Nanobody design against a Serratia nucleotidyltransferase domain

An aspartate on a target loop, met by both a lysine and a glutamine of the starting nanobody, was the most distinctive residue of this site. The target was a nucleotidyltransferase domain-containing protein from Serratia. All structures and binding outcomes here were predicted by computation, and none was measured.

Target sequence: MALIPTVTAFPLQQAFIPLLEALTAELPRQFPALIHSIYLYGSVARGEALPGVSDLDITLLLIKPADSGVLQRLEAWRQAFQLEQRLVSKVDFDIGCVDEALAPEHHDSWGFWLKHHCRCLWGEDVSAVFPLFQPDRRIALAVNADLYRVLTRYREQLLQQGRYRMRGA

Starting nanobody: QVQLVESGGGLVQAGGSLRLSCTASGRTLSDFQVAWFRQAPGKEREFLATVFRNSDATYYMDSVKGRFTISRDKGKNTVYLQMDSLKPEDTAVYYCTAKLVGIDAADYWGQGTQVTVSS

Computed backbone of the complex, before any changes:
């Protein structure tokens, strides 16, 4: 039984579209030749966000692994952008790079994440290289109400490699 | 609504070549990021190659790099998969996929075309 749609099957709430357009207009322009692709996940991606309450959850894939200077610039930009927003309570960045997302050992983590939970808002969609995933125990856990806990398990594996991660999803 | 149609499959001897084509109805393929997948009997679908929307940029699975070439012909609204030096393990149903990026993100799959490589 195929019970796992992609998040793109859900319409976006009209109230959030200007926020998403602002993000995708500004972020690549402020970081030229750095951002490969920008993805939306979480309640906004599912069309289930509560104005003023929900987070804006973003996965960023960079062209190459970020050093600490790049991460600091991205964090400063995230904070400044967040201060201008009243529609969401937080803006959260989940940062990786293209080679990391495509690595075979990350197929069931980055691959499933990008394919099923993310809507690519800007750039070239890396999820195009993954098939639709079959239901199994790991995927069933990901569609639970405790989605953050399951994803945190996968993210902690990635963070042991020195990658930046957000905690406020 | 977009429908993708694959063609060019068939039976070929090992070492031979085939060129698969993917066309779309209702919309130009240049708006899409296009990819090829395959599925052999009893196996999971396997990514092969993609051509990105706004360039000649391509990405290939290591097992087909150098043997398979994805290309886009904007004039014919067609994406090709040129497959050379075919091996019996290349036998599979081959699928074209198209992905739209942005607020109106969408994924489309073709019905597939059979490729059979005899030894």
């Amino acid at each position: 039984m195929a019970l796992i749609p992609t998040v793109t099957a859900f319409p976006l709430q009209q109230a959030f579209i200007p926020l998403l357009e602002a993000l995708t207009a500004e972020l690549p322009r402020q970081f030229p030749a750095l951002i490969h692709s920008i993805y939306l996940y979480g309640s906004v991606a599912r069309g289930e966000a509560l104005p003023g309450v929900s987070d804006l959850d973003i996965t960023l894939l960079l062209i190459k692994p970020a050093d600490s200077g790049v991460l600091q610039r991205l964090e400063a930009w995230r904070q400044a952008f967040q201060l201008e927003q009243r529609l969401v309570s937080k803006v959260d960045f989940d940062i990786g790079c293209v080679d990391e997302a495509l690595a075979p050992e990350h197929h069931d983590s980055w691959g499933f994440w990008l394919k099923h939970h993310c809507r690519c808002l800007w750039g070239e969609d890396v999820s195009a290289v993954f098939p639709l995933f079959q239901p199994d125990r790991r995927i069933a856990l990901a569609v639970n109400a405790d989605l953050y806990r399951v994803l945190t398990r996968y993210r902690e594996q990635l963070l042991q490699q020195g990658r930046y991660r957000m905690r406020g999803a | 609504q977009v429908q993708l149609v694959e063609s060019g499959g068939g039976l070929v001897q090992a070492g031979g070549s085939l060129r698969l084509s993917c066309t779309a109805s209702g919309r130009t393929l240049s708006d899409f990021q296009v990819a090829w997948f395959r599925q052999a009997p009893g196996k999971e679908r396997e990514f092969l190659a993609t051509v990105f929307r706004n360039s000649d940029a391509t990405y290939y699975m290591d097992s087909v790099k150098g043997r398979f070439t994805i290309s886009r012909d904007k004039g014919k609204n067609t994406v090709y998969l040129q497959m050379d030096s075919l091996k019996p393990e290349d036998t599979a149903v081959y699928y074209c996929t198209a992905k739209l990026v942005g607020i109106d993100a969408a994924d489309y799959w073709g019905q597939g075309t059979q490729v059979t490589v005899s030894s």

Residues are numbered sequentially along each chain, without an antibody numbering scheme. The aspartate, D125, followed a target strand running through R119 to W122. The nanobody's CDR3 lay along that strand and reached a helix bearing target I17 and L20, while CDR2 met target E124. Each design was made from, and compared with, the best so far, called the parent.

Design 1. V101H, in CDR3, ranked far worse than the parent. The valine had packed against target C120 and W122, whereas the histidine variant could not be docked with confidence. A larger, polar ring probably fitted this spot poorly.

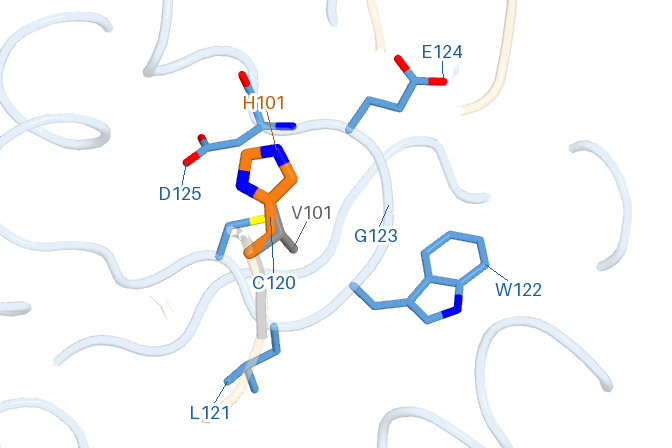
V101H beside target C120 and W122, with the old side chain gray, the new one orange and target residues blue. The close-ups each come from a single predicted structure, whose polar contacts are dashed; the description keeps to bonds found in a majority of the models.

Design 2. Q33D/K99R, in CDR1 and CDR3, ranked worse. Q33 had hydrogen-bonded to the backbone of target D125 and packed on D125 and A128, but aspartate only grazed D125. Arginine kept the lysine's salt bridge to D125 and hydrogen bond to target S127, while losing its packing. Placing one carboxylate near another may have hurt, although neither mutation was tested alone.

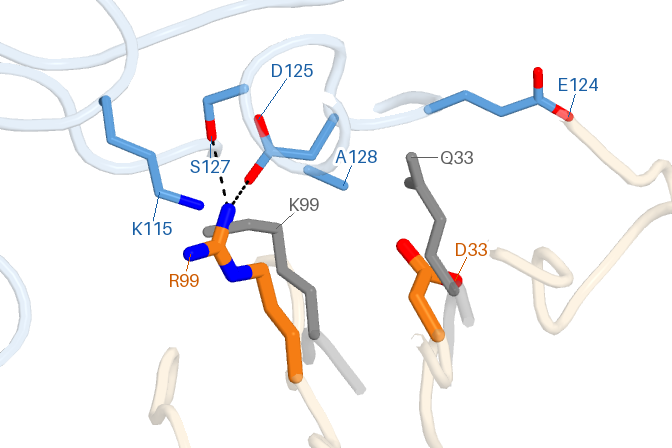
Q33D/K99R with target K115, D125, S127 and A128.

Design 3. With V101W, the ranking was far worse. Valine's fit against target C120 and W122 gave way to an uncertain binding mode. Tryptophan offers ample hydrophobic surface, so its bulk was the likelier problem.

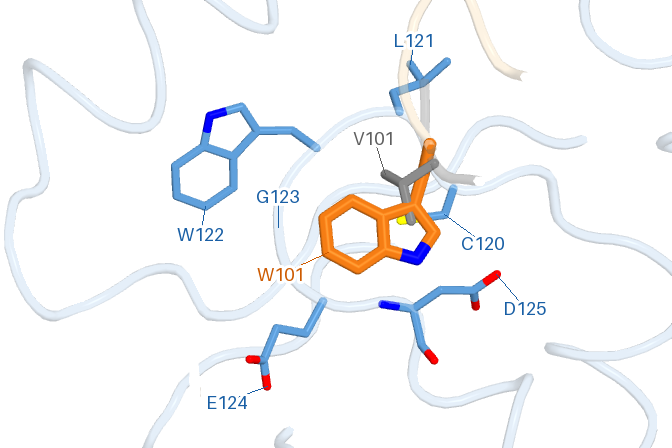
V101W near target C120, L121 and W122.

Design 4. The CDR3 pair V101I/G102Y ranked worse. The parent's valine packing and the backbone hydrogen bond between its G102 and target C120 had no counterpart, since no reliable pose emerged. Tyrosine may have crowded a place where the two backbones ran close together.

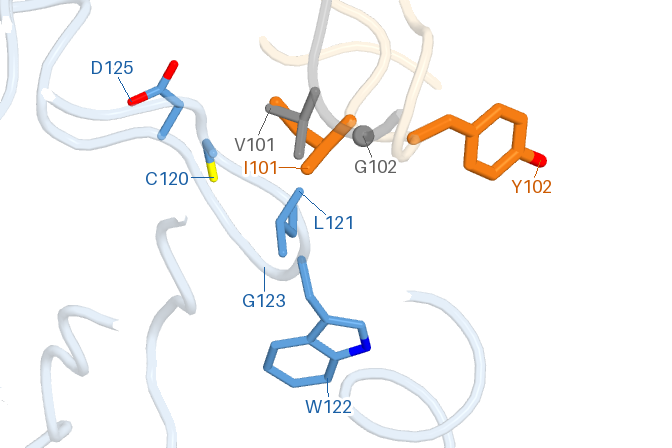
V101I/G102Y along the target stretch from C120 to G123.

Design 5. V101I/D107R, also in CDR3, came out worse. Isoleucine still packed on target C120 and W122, which pointed to tyrosine as the source of the uncertain pose in design 4. D107 had only brushed target T6 and T8, while arginine brought a positive charge near target K115, a possible repulsion. Framework F37 also lost its packing on target V129, F130 and P131.

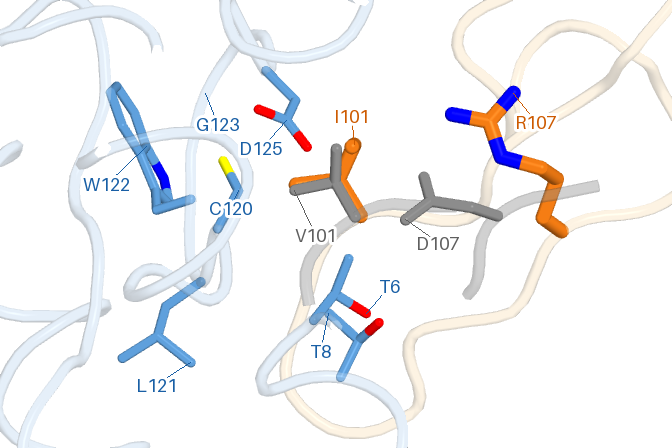
V101I/D107R with target T6, T8, C120 and W122.

Design 6. A35D/K99F, in CDR1 and CDR3, ranked far worse. A35 had made slight contact with target A128, and K99 had paired with target D125; the variant had no dependable pose. Phenylalanine cannot form that salt bridge, and the added aspartate may have been unwelcome near an acidic loop.

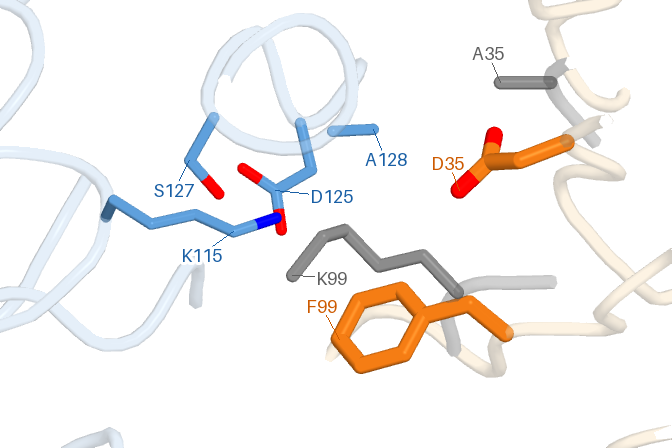
A35D/K99F near target D125, S127 and A128.

Design 7. Y59T/I103V, in CDR2 and CDR3, ranked about level with the parent, which was retained. Threonine gave up the tyrosine's packing on target L102. Valine no longer reached target L12, but kept I17, L20 and the backbone hydrogen bond to target R119. A smaller aliphatic side chain appeared adequate for this hydrophobic patch.

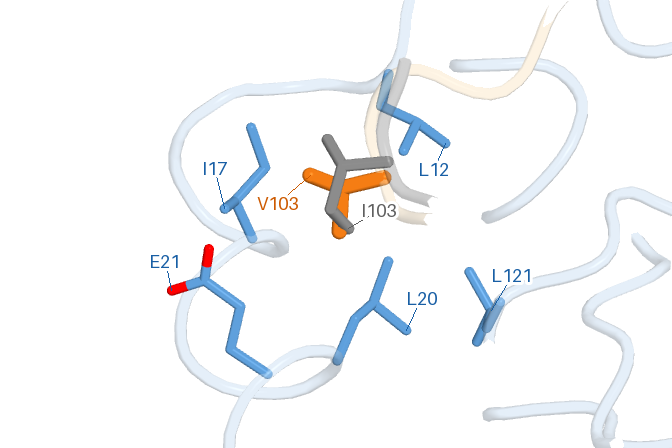
I103V facing target L12, I17 and L20.

Design 8. D107T left the ranking essentially unchanged and was not kept. The aspartate's faint contact with target T6 and T8 disappeared, and threonine found no lasting partner. Nanobody F37 lost the same packing as in design 5, so that loss alone seemed an unlikely cause of the earlier decline.

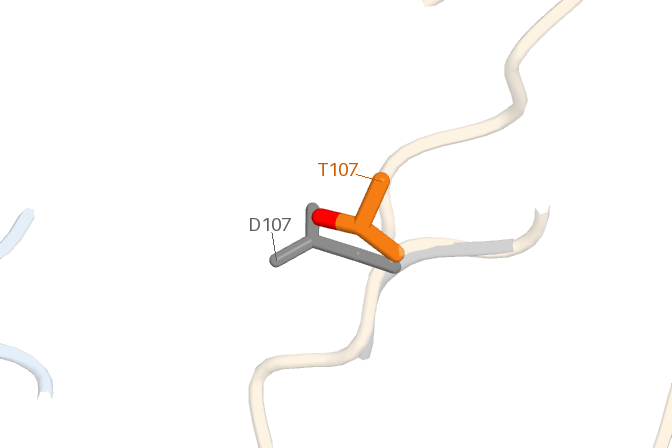
D107T, with the old binder laid onto the new pose and no target residue close enough to draw.

Design 9. R53K/Y59E, both in CDR2, ranked much the same, and the parent stayed. R53 had hydrogen-bonded to the backbone of target G123 and, through its own backbone, to target E124. Neither new residue held a steady contact, so the packing on target L102 went too. A new hydrogen bond from nanobody S55 to E124 may have compensated.

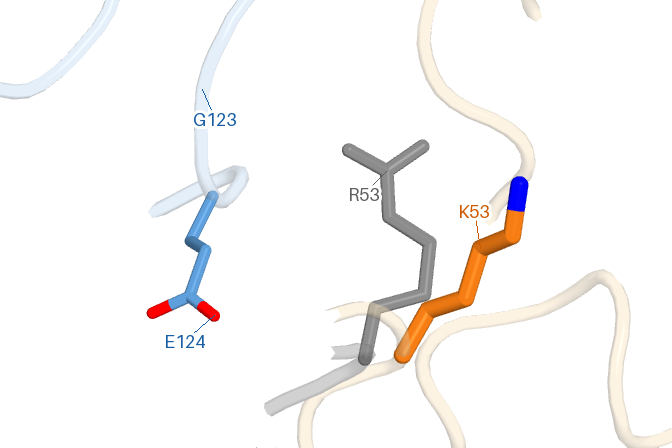
R53K beside target G123 and E124.

Design 10. A105S, in CDR3, ranked better and became the parent. Alanine had packed on target R119, while serine made no consistent contact. Nanobody K99 was no longer close to the like charge of target K115, but lost its hydrogen bond to S127, and F37 left target P131. These contacts did not clearly explain the gain.

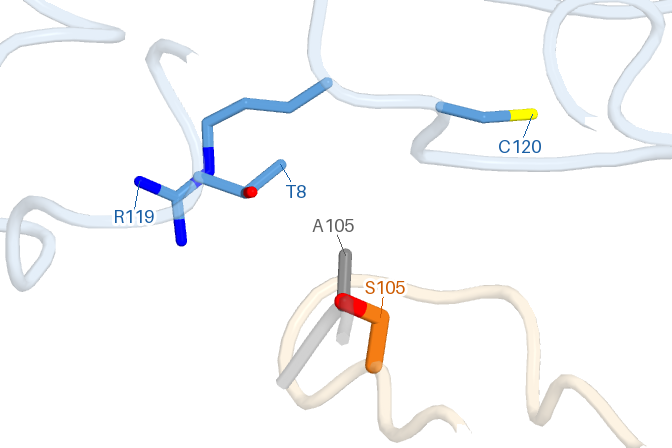
A105S with target T8, R119 and C120.

Design 11. Y59M/G102I ranked far worse than the new parent. There, Y59 had packed on target L102 and V129, and G102 had lightly touched target C120 and L121; the mutant could not be placed reliably. Since earlier designs tolerated replacing Y59, bulk at nanobody position 102 was the stronger suspect.

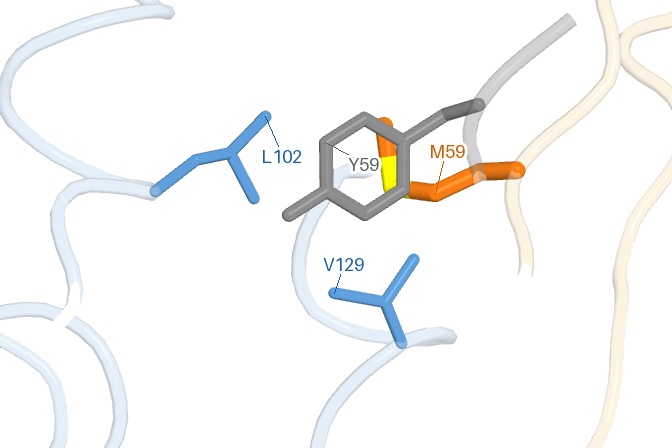
Y59M near target L102 and V129.

Design 12. For K99A/I103V, both in CDR3, the ranking was worse. Alanine scarcely reached target D125, removing the salt bridge. Valine packed on target L12, I17 and L20, where the parent's isoleucine had met L20 and E21. Given design 7, the lost charge pair was the more plausible cause.

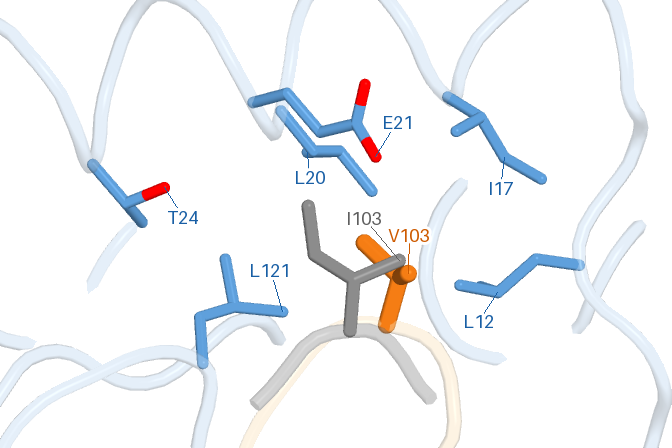
I103V among target L12, I17, L20 and E21.

Design 13. R53G/V101T, in CDR2 and CDR3, ranked far worse. Glycine lost the backbone hydrogen bond to target E124 and may have loosened CDR2. Threonine kept target C120 but exchanged W122 for D125. Its hydroxyl perhaps suited the strand less well than valine's methyl, though the two effects were not separated.

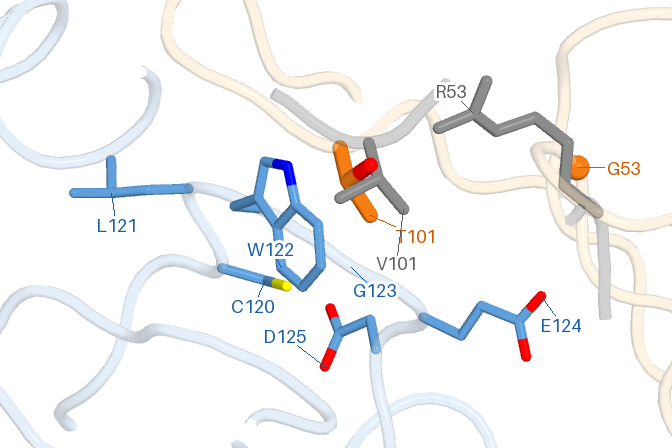
R53G/V101T with target C120, W122, E124 and D125.

Design 14. The CDR2 pair F52W/D56G ranked better and was carried forward. Phenylalanine had packed only on target E124, whereas tryptophan also covered H36 and V126. Nanobody R53 gained packing on E124, and V101 on target G123. The broader ring offered the simplest explanation. Position 56 had no steady contact before or after, but removing an acid near an acidic loop could also have helped.

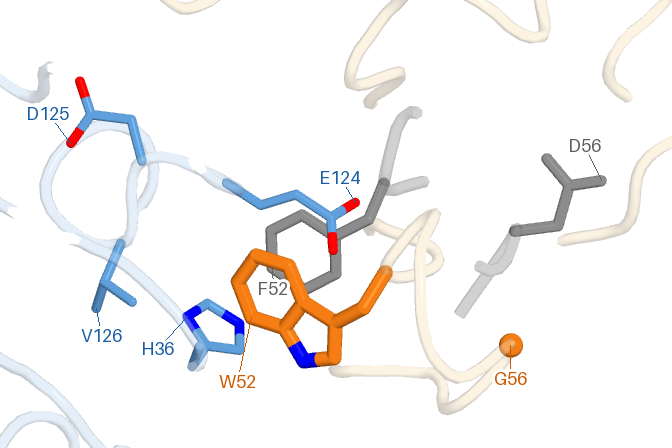
F52W/D56G with target H36, E124 and V126.

Design 15. N54L, in CDR2, ranked worse. The asparagine's backbone had hydrogen-bonded to target E124, while leucine held no stable contact, and nanobody V101 lost target G123. Asparagine may have supported a loop shape that leucine could not.

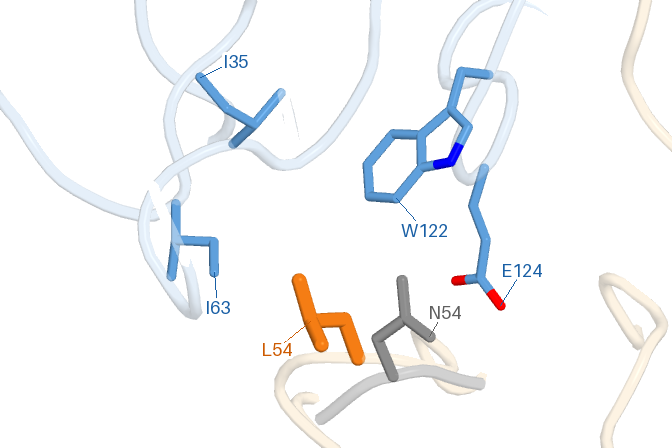
N54L near target I35, I63 and E124.

Design 16. G102S/D107Q, in CDR3, ranked better and replaced the parent. Serine, like glycine, only skimmed target C120 and L121, and position 107 remained without a steady partner. The gains were elsewhere: nanobody N54 added hydrogen bonds to target E124 and the H36 backbone, and V101 reached target L121. K99 lost packing on target D125 but kept the salt bridge. The effect appeared indirect and could not be assigned to either mutation.

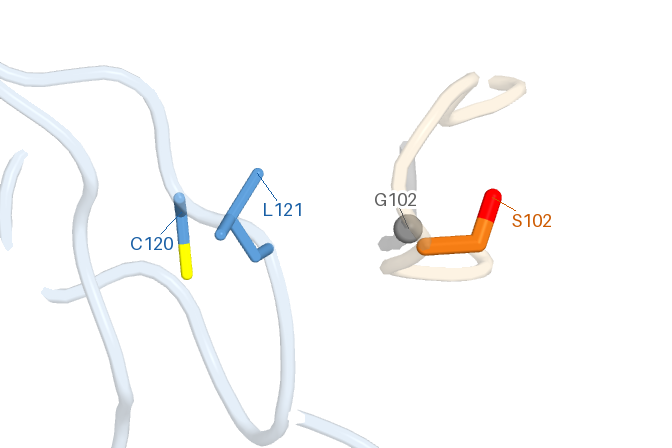
G102S beside target C120 and L121.

Design 16 was the best overall, carrying F52W/D56G/G102S/A105S/D107Q. It ranked far better than the start, with a confidently predicted interface.

Final nanobody: QVQLVESGGGLVQAGGSLRLSCTASGRTLSDFQVAWFRQAPGKEREFLATVWRNSGATYYMDSVKGRFTISRDKGKNTVYLQMDSLKPEDTAVYYCTAKLVSIDSAQYWGQGTQVTVSS

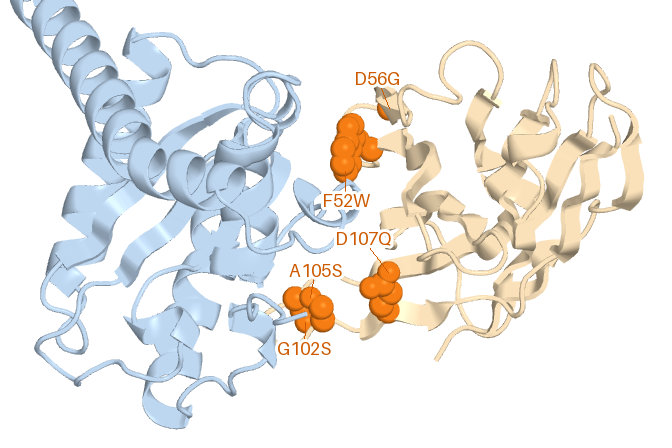
The final complex, with the target pale blue, the nanobody pale orange and side chains that differ from the start as orange spheres.

The predictions favored a binder built around the target stretch from C120 to V126. At target D125, they favored nanobody K99 for the salt bridge and the neutral Q33 for a backbone hydrogen bond. Along the strand, they favored valine at nanobody position 101 and a small residue at 102, followed by an aliphatic side chain at 103 against target L20. In CDR2, they favored the broad ring of W52 over target H36, E124 and V126, with R53 and the polar N54 holding E124. Serine was preferred to alanine at nanobody position 105, for unclear reasons, while Y59 appeared replaceable. The changes to avoid were rings at 101 and leucine at 54 and, on the weaker evidence of paired mutations, bulk at 102, loss of the positive charge at 99, acids at 33 or 35, arginine at 107 and the R53G/V101T combination.